# Fitting a minibinder to a Ferroplasma effector binding domain

A site that mixes aromatic and aliphatic side chains with many carboxylates poses a chemical problem: a binder must cover the nonpolar surface while leaving the acids with water or a polar partner. The target here, the integron-associated effector binding protein domain-containing protein from Ferroplasma sp. Type II, presents such a site.

Target sequence: MRYLIDTDVKLIGLKSPDGPVSAGKTFDNLERKLLSLKGRKFYGLSKLEGDNLTYFACVKVQEEDASKLGLQEIVLPKGEYEREVIVDWEEHIDQISEQFEKMESKNIVDPQRFFVEYYRSRKELILMVPIK

Starting 71-residue minibinder: MFKRFGFVYLGIKFAAKIAKKIKNGKAGEITPKNFKIAYETTKLALKILKSKKIRKLLNEALKVFEEYLAQ

This is the structural model for those sequences.
């Protein structure tokens, strides 16, 4: 489904040093650096620009100072996205890649912005692909 | 820890791109870091993904990477 993010989303997080391979460890490190996990919802941001594969593990900023936590500021830009939901995503890991492929194949992707995995709840994973 | 990999899609595309460069004689364009990421992502994806179509692509890429390392 088409989805408009109308205002930039401010995030704090960590860059994964080895892209997907170190993403799990990067989320673990992020969790340890946060003062509390209560109410925190996690984002995975990825993009591939040429041979440059980038991945960030993030949460939305609340009242934190990112530098005091050893975290960096990341912006999820406003704009048009293709958005889909995977229910019970831990039982359907294959669907994440398949759904991104489907979403990418039917759209013109904006390579300047991130593919998004937004863990809205224990059961709901929201996928977003930036589109032109 | 190992169950937090929703993010493999662009990694798989990247790995396929790297494997294609090797097959086409363009291995000189590949940095050691990018090769490591492509190779390790391929192995990771094979551990967690069950789709026959995706696994066929990944096994083809893995074969390319392992043959390259053997040289």
């Amino acid at each position: 489904m088409r989805y408009l993010i109308d205002t930039d989303v401010k995030l704090i997080g960590l860059k994964s040093p080895d892209g997907p391979v170190s993403a799990g460890k990067t989320f673990d490190n992020l969790e340890r650096k946060l003062l509390s996990l209560k109410g925190r919802k996690f984002y995975g941001l990825s993009k591939l620009e040429g041979d440059n594969l980038t991945y960030f593990a993030c949460v939305k900023v609340q009242e934190e100072d990112a530098s005091k936590l050893g975290l960096q500021e990341i912006v999820l830009p406003k704009g048009e996205y293709e958005r889909e939901v995977i229910v019970d995503w831990e039982e359907h890991i294959d669907q994440i890649s398949e759904q991104f492929e489907k979403m990418e194949s039917k759209n013109i992707v904006d390579p300047q912005r991130f593919f998004v995995e937004y863990y809205r709840s224990r059961k709901e994973l929201i996928l977003m692909v930036p589109i032109k | 820890m190992f169950k937090r990999f929703g993010f493999v899609y662009l990694g798989i595309k990247f790995a396929a791109k790297i494997a294609k460069k090797i097959k086409n004689g363009k291995a000189g364009e590949i940095t050691p870091k990018n090769f490591k990421i492509a190779y390790e992502t391929t192995k990771l994806a094979l551990k967690i993904l069950k789709s026959k179509k995706i696994r066929k692509l990944l096994n083809e890429a893995l074969k390319v990477f392992e043959e390259y390392l053997a040289q």

The structures and binding effects described here are a prediction model's estimates, presumably sensible but not measured. Each step makes replacements in the current lead, initially the starting binder, and is compared with it.

## Step 1: E40→F

E40, in the binder's second helix, rests against target V21. Replacing it with phenylalanine leaves predicted affinity about the same. The ring only grazes V21, so its hydrophobic surface probably goes unused. E40 stays.

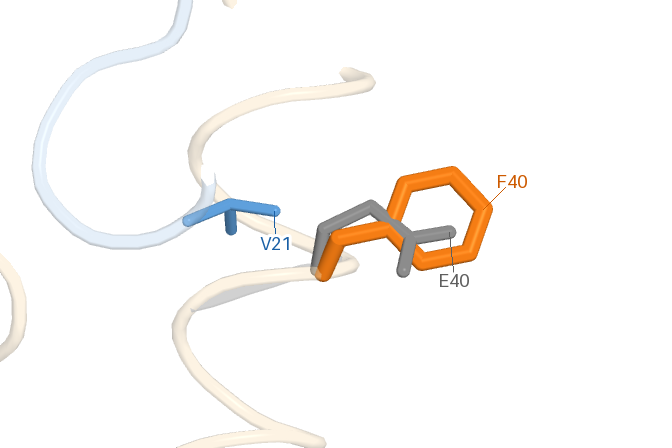
E40→F beside target V21, with the old side chain gray, the new one orange and target residues blue. Only one of the repeated predictions is pictured each time, with dashes for its possible hydrogen bonds; the text goes by what most predictions agree on, which may be fewer bonds.

## Step 2: I37→M

Binder I37, a turn earlier, lies against target D18. The methionine variant ranks about level and is not kept. It reaches target G19 and L53 as well, while binder L44 takes over from E40 at target V21. The cost of ordering a flexible chain may offset the added contact.

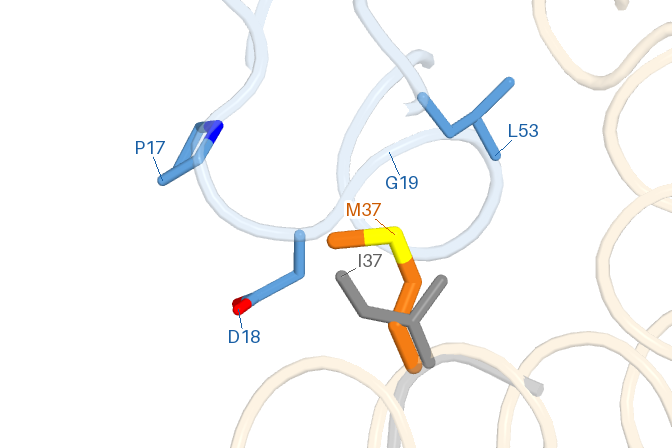
I37→M with target P17, D18, G19 and L53.

## Step 3: F7→L

F7, in the binder's opening loop, contacts target A23, Y55 and E117, and its backbone hydrogen-bonds to E117. With leucine, predicted affinity hardly moves. L7 trades A23 and Y55 for target I96 and retains the E117 interactions, which may be adequate compensation. F7 remains.

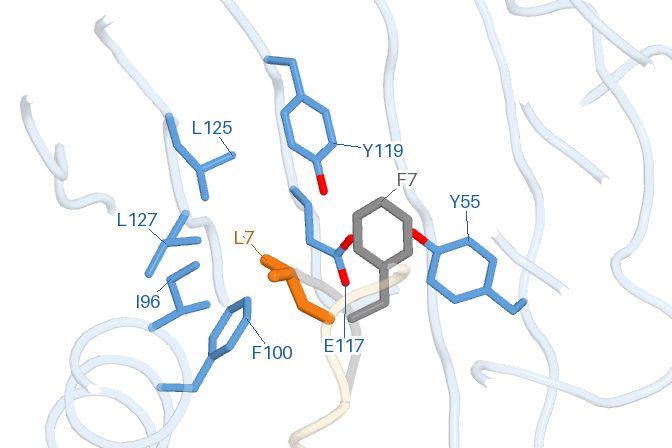
F7→L among target residues including Y55, I96 and E117.

## Step 4: Y9→W

Y9, in the binder's first helix, lies against target S97, F100, E101, E104 and F115 and hydrogen-bonds to E104. Tryptophan ranks about the same and is not adopted. Contact with F115 is lost and some loop contacts shift, but W9 still offers an aromatic face and a hydrogen bond to E104, plausibly serving the same role.

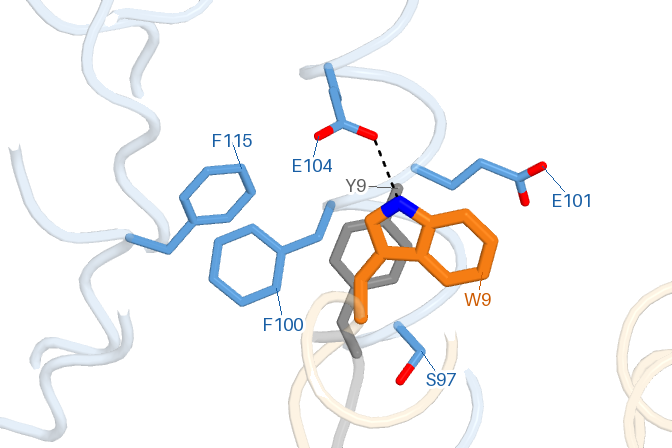
Y9→W with target S97, F100, E101, E104 and F115.

## Step 5: E40→N

Binder E40, the neighbor of target V21, now becomes a shorter, neutral amide. Predicted affinity is essentially unchanged, so E40 stays. N40 scarcely reaches V21, which binder L44 now contacts, and binder K33 loses its hydrogen bond to the target P17 backbone. Position 40 seems to contribute little.

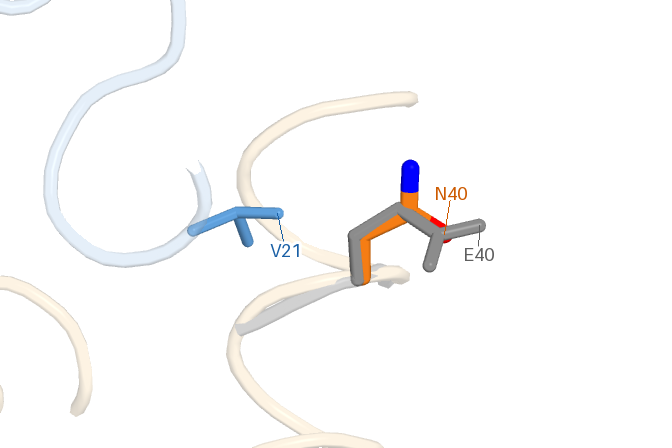
E40→N beside target V21.

## Step 6: F7→M, K13→A and I48→V

These replacements remove the binder's F7 ring from target A23, Y55 and E117, delete the K13 salt bridge to target E104, and shorten I48, which brushes target I93. The design ranks far worse and is discarded. M7 makes only glancing contacts, without the backbone bond to E117, while A13 and V48 have no steady partners. Losing packing and a charge pair together could explain the drop, but their shares cannot be separated.

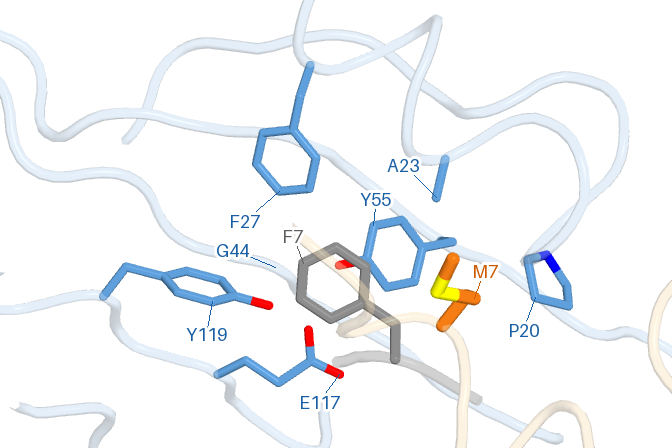
F7→M among target residues including P20, A23, Y55 and E117.

## Step 7: L10→M, G11→K and E29→P

In the binder's first helix, L10 sits against target S46, K47 and F115, and G11 just reaches target P20 and L53. Binder loop residue E29 skims target D51. Predicted affinity falls sharply, and the set is dropped. The binder can no longer be placed with confidence, so contacts cannot explain the result. Crowding by lysine in a glycine's space is one untested possibility.

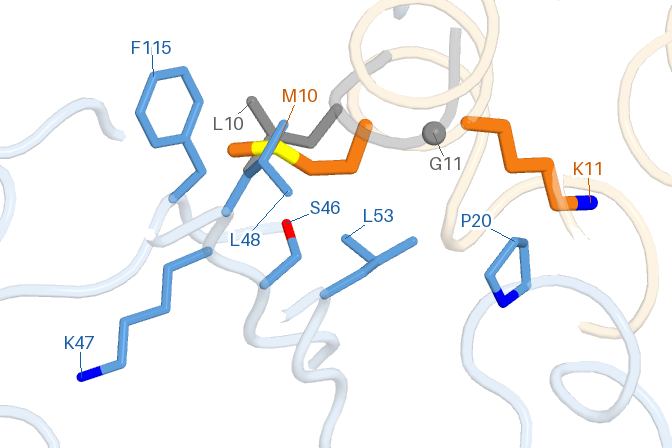
L10→M and G11→K with target P20, S46, K47, L48, L53 and F115.

## Step 8: L49→I

L49, in the loop after the binder's second helix, contacts target I93 and D94. Its isomer ranks about equally, and L49 is retained. I49 only brushes target D94 and S97. Binder K50 and S51 lose their backbone bonds to D94, although K50 now leans on it, suggesting that this loop's exact arrangement is not critical.

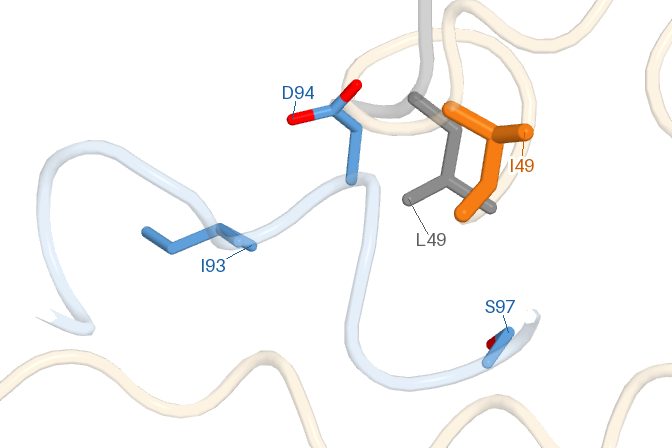
L49→I with target I93, D94 and S97.

## Step 9: L10→F

Binder L10, against target S46, K47 and F115, is now replaced alone. Predicted affinity falls, so leucine stays. F10 keeps those neighbors and adds target L48, so lost contacts do not explain the decline. A bulky, rigid ring may fit these target strands less comfortably.

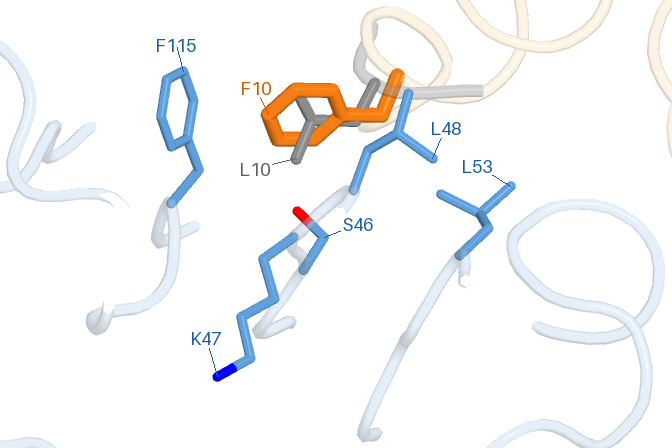
L10→F with target S46, K47, L48, L53 and F115.

## Step 10: F7→Y, L10→Q and K17→E

Binder F7, by target Y55 and E117, and binder L10, by target K47 and F115, both become more polar. Binder K17, which pairs with target D51 and bonds to the G50 backbone, reverses charge. The variant ranks worse and is set aside. Y7 leaves its former partners for target I93, Q10 loses K47, and E17 disengages. Repulsion from D51 and the cost of burying polar groups may both contribute.

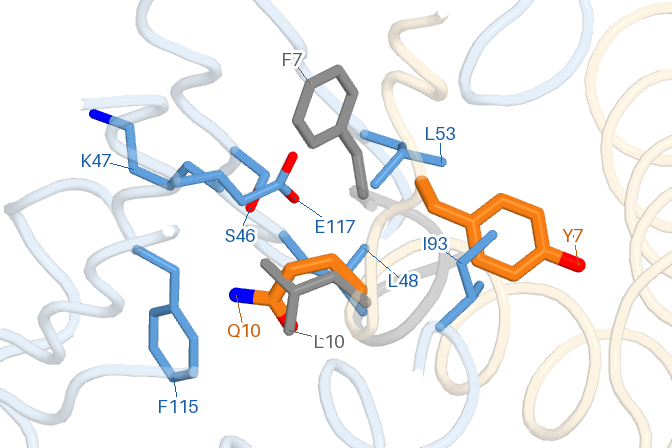
F7→Y and L10→Q among target residues including S46, K47, I93, F115 and E117.

## Step 11: Y9→F, F14→N and N34→H

Binder Y9 donates a hydrogen bond to target E104, F14 covers target L48, D51 and L53, and N34 bonds to the D51 backbone. Predicted affinity falls steeply, and none of the replacements is kept. F9 preserves the packing but lacks the bonding hydroxyl, N14 retains only L48, and H34 touches D51 without a hydrogen bond. Lost polar bonds and reduced nonpolar cover are both plausible causes.

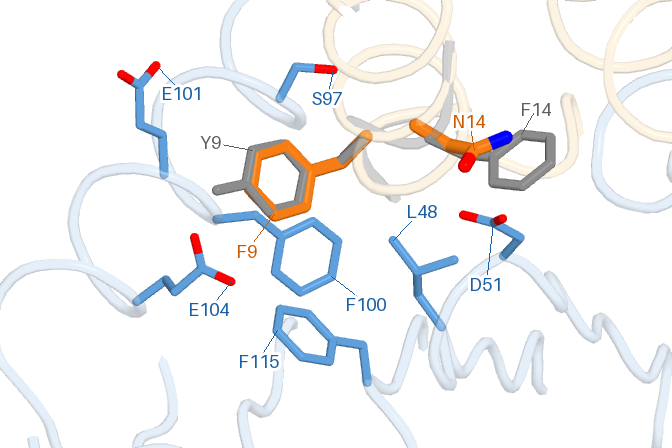
Y9→F and F14→N among target residues including L48, D51, F100 and E104.

## Step 12: R4→Q

R4, in the binder's opening loop, lies against target F27. Glutamine makes no appreciable difference to the ranking and is not carried forward. Q4 lightly contacts target A23, G24 and Y119, while binder F2 and F5 settle against target W89, perhaps making up for F27.

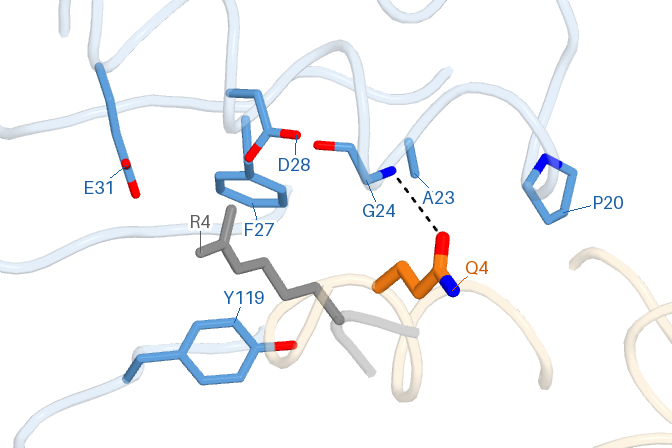
R4→Q among target residues including A23, G24, F27 and Y119.

## Step 13: K3→M, N34→Q and A45→Y

Binder K3 grazes target W89. In the binder's second helix, N34 bonds to the target D51 backbone and A45 has no steady partner. Predicted affinity rises, and this design becomes the current lead.

M3 still only grazes W89 and Q34 preserves the bond, but Y45 now reaches target P20. Binder F7 gains target G19 and L53, and binder K21 lies closer against D51, while binder F14 and E40 lose target D51 and V21, respectively. Aromatic rings pair well with proline, making Y45 an attractive explanation, though no variant isolates it.

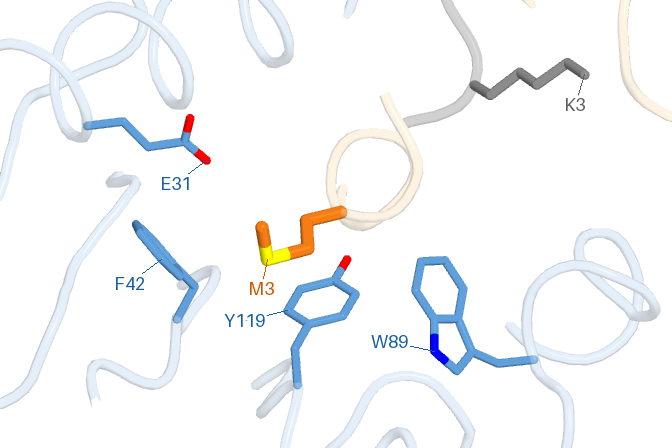
K3→M with target E31, F42, W89 and Y119, the old binder overlaid on the new pose.

## Step 14: K17→L

Binder K17 forms a salt bridge with target D51 and bonds to the G50 backbone. Leucine ranks level with the current lead, which keeps K17. L17 simply rests on D51, and binder K21 loses its packing there. The lysine's polar bonds may be worth little because water competes for them.

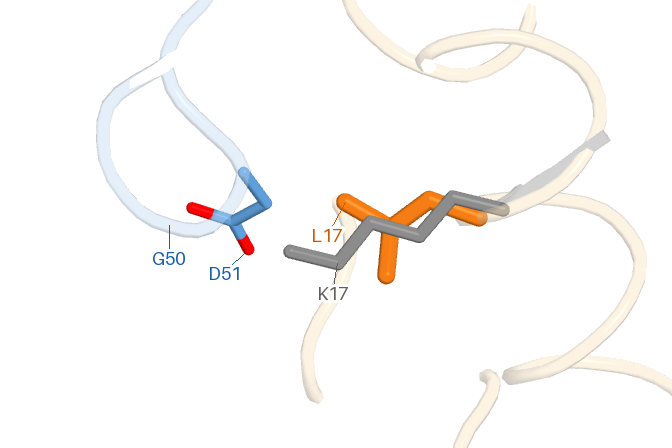
K17→L with target G50 and D51.

## Step 15: L44→M

L44, next to Y45 in the binder's second helix, contacts target V21. The methionine variant ranks better and becomes the current lead. M44 spans target P20 and V21, probably because an unbranched chain can follow this nonpolar surface. Shifts in the binder's opening loop may also matter: M3 replaces R4 against target F27, V8 gains a backbone bond to target S97, and G6 loses one to target Y119.

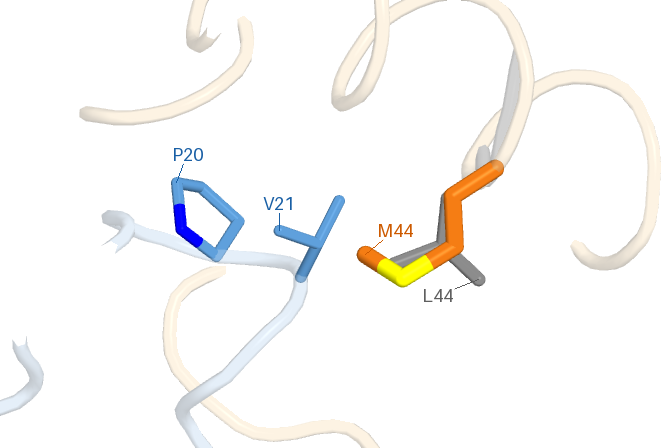
L44→M with target P20 and V21.

## Step 16: G6→L, Y9→R and F14→H

Binder G6 lightly touches target Y55, E117 and Y119, Y9 spans the target's S97 to E104 stretch and F115, and F14 covers target L48 and L53. Predicted affinity falls, and the current lead stands. L6 makes only slight contact. R9 forms a salt bridge with E104 but loses S97 and F115, and H14 adds a bond to the target D51 backbone. Binder M3 leaves target F27 and F42, and binder V8 loses its S97 bond. The new polar interactions apparently do not repay these losses.

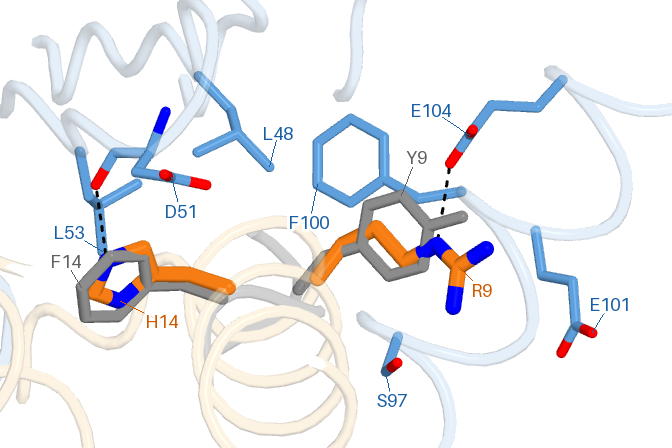
Y9→R and F14→H among target residues including L48, D51, L53, F100 and E104.

## Step 17: N59→K

N59, in the binder's third helix, has no lasting contact with the target. Predicted affinity holds steady, and N59 stays. Lysine finds no partner either, as expected of a position outside the interface.

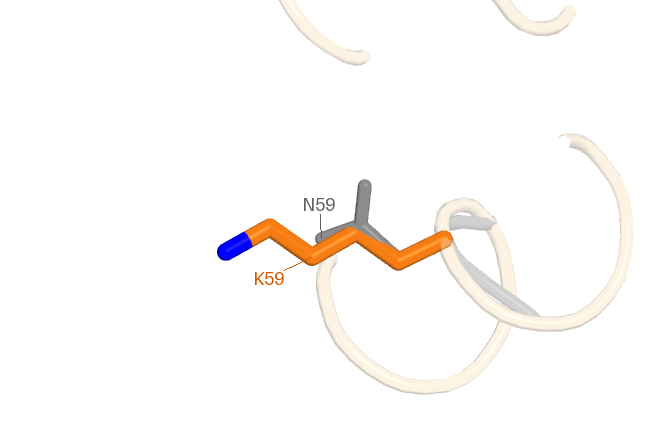
N59→K, with no target residue near enough to draw.

## Step 18: F2→W, F7→M and I37→F

Binder F2 contacts target W89 and Y119, F7 nestles among target G19, P20, A23, S46, L53 and Y55, and I37 meets target D18. The combination ranks far worse and is rejected. W2 adds target F42 and a hydrogen bond to target E31, and F37 adds G19, but M7 loses A23 and S46. Binder V8 loses target I96 and its S97 bond, and binder K33 its bond to target P17. Methionine at position 7 also features in step 6, which makes it a suspect, but it is never tested alone.

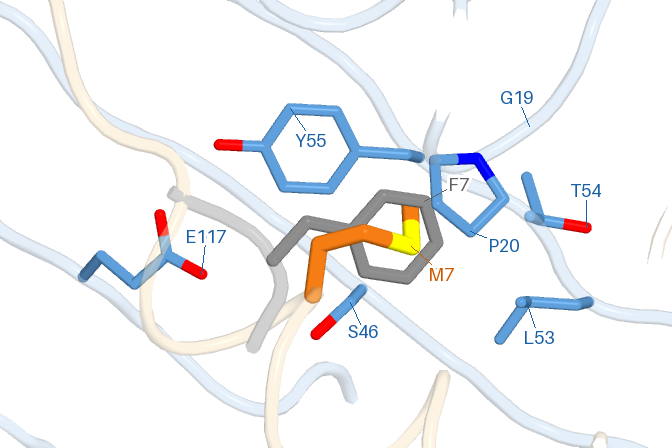
F7→M among target residues including G19, P20, S46, L53, Y55 and E117.

## The final design

The best design is that of step 15, carrying K3→M, N34→Q, L44→M and A45→Y. It ranks better than the start, and its interface is predicted with confidence.

Final sequence: MFMRFGFVYLGIKFAAKIAKKIKNGKAGEITPKQFKIAYETTKMYLKILKSKKIRKLLNEALKVFEEYLAQ

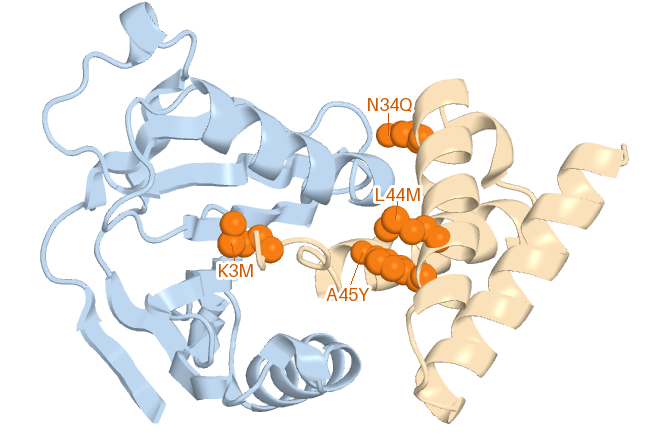
The final complex, with the target pale blue, the binder pale orange and side chains that differ from the start as orange spheres.

## What this target wants from a binder

The predictions favor a nonpolar core at binder positions 7, 9, 10 and 14. Position 7 accepts phenylalanine or, in the starting design, leucine, with its backbone bonded to target E117. Position 9 suits an aromatic donor to target E104, either tyrosine or tryptophan. Position 10 prefers leucine to phenylalanine, and F14 covers target L48 and L53.

Around this core, the predictions favor covering target P20 and V21. Binder M44 is the only individually demonstrated gain in predicted affinity, while Y45 arrives together with M3 and Q34. Binder lysines complement target D51 and E104, although K17 can give way to leucine. Binder positions 4, 37, 40, 49 and 59 tolerate the single replacements tried.

The predictions disfavor combinations that put methionine or more polar side chains into the core, though individual blame remains uncertain. Added contacts alone are a poor guide, since a side chain can touch more of the target while predicted affinity falls.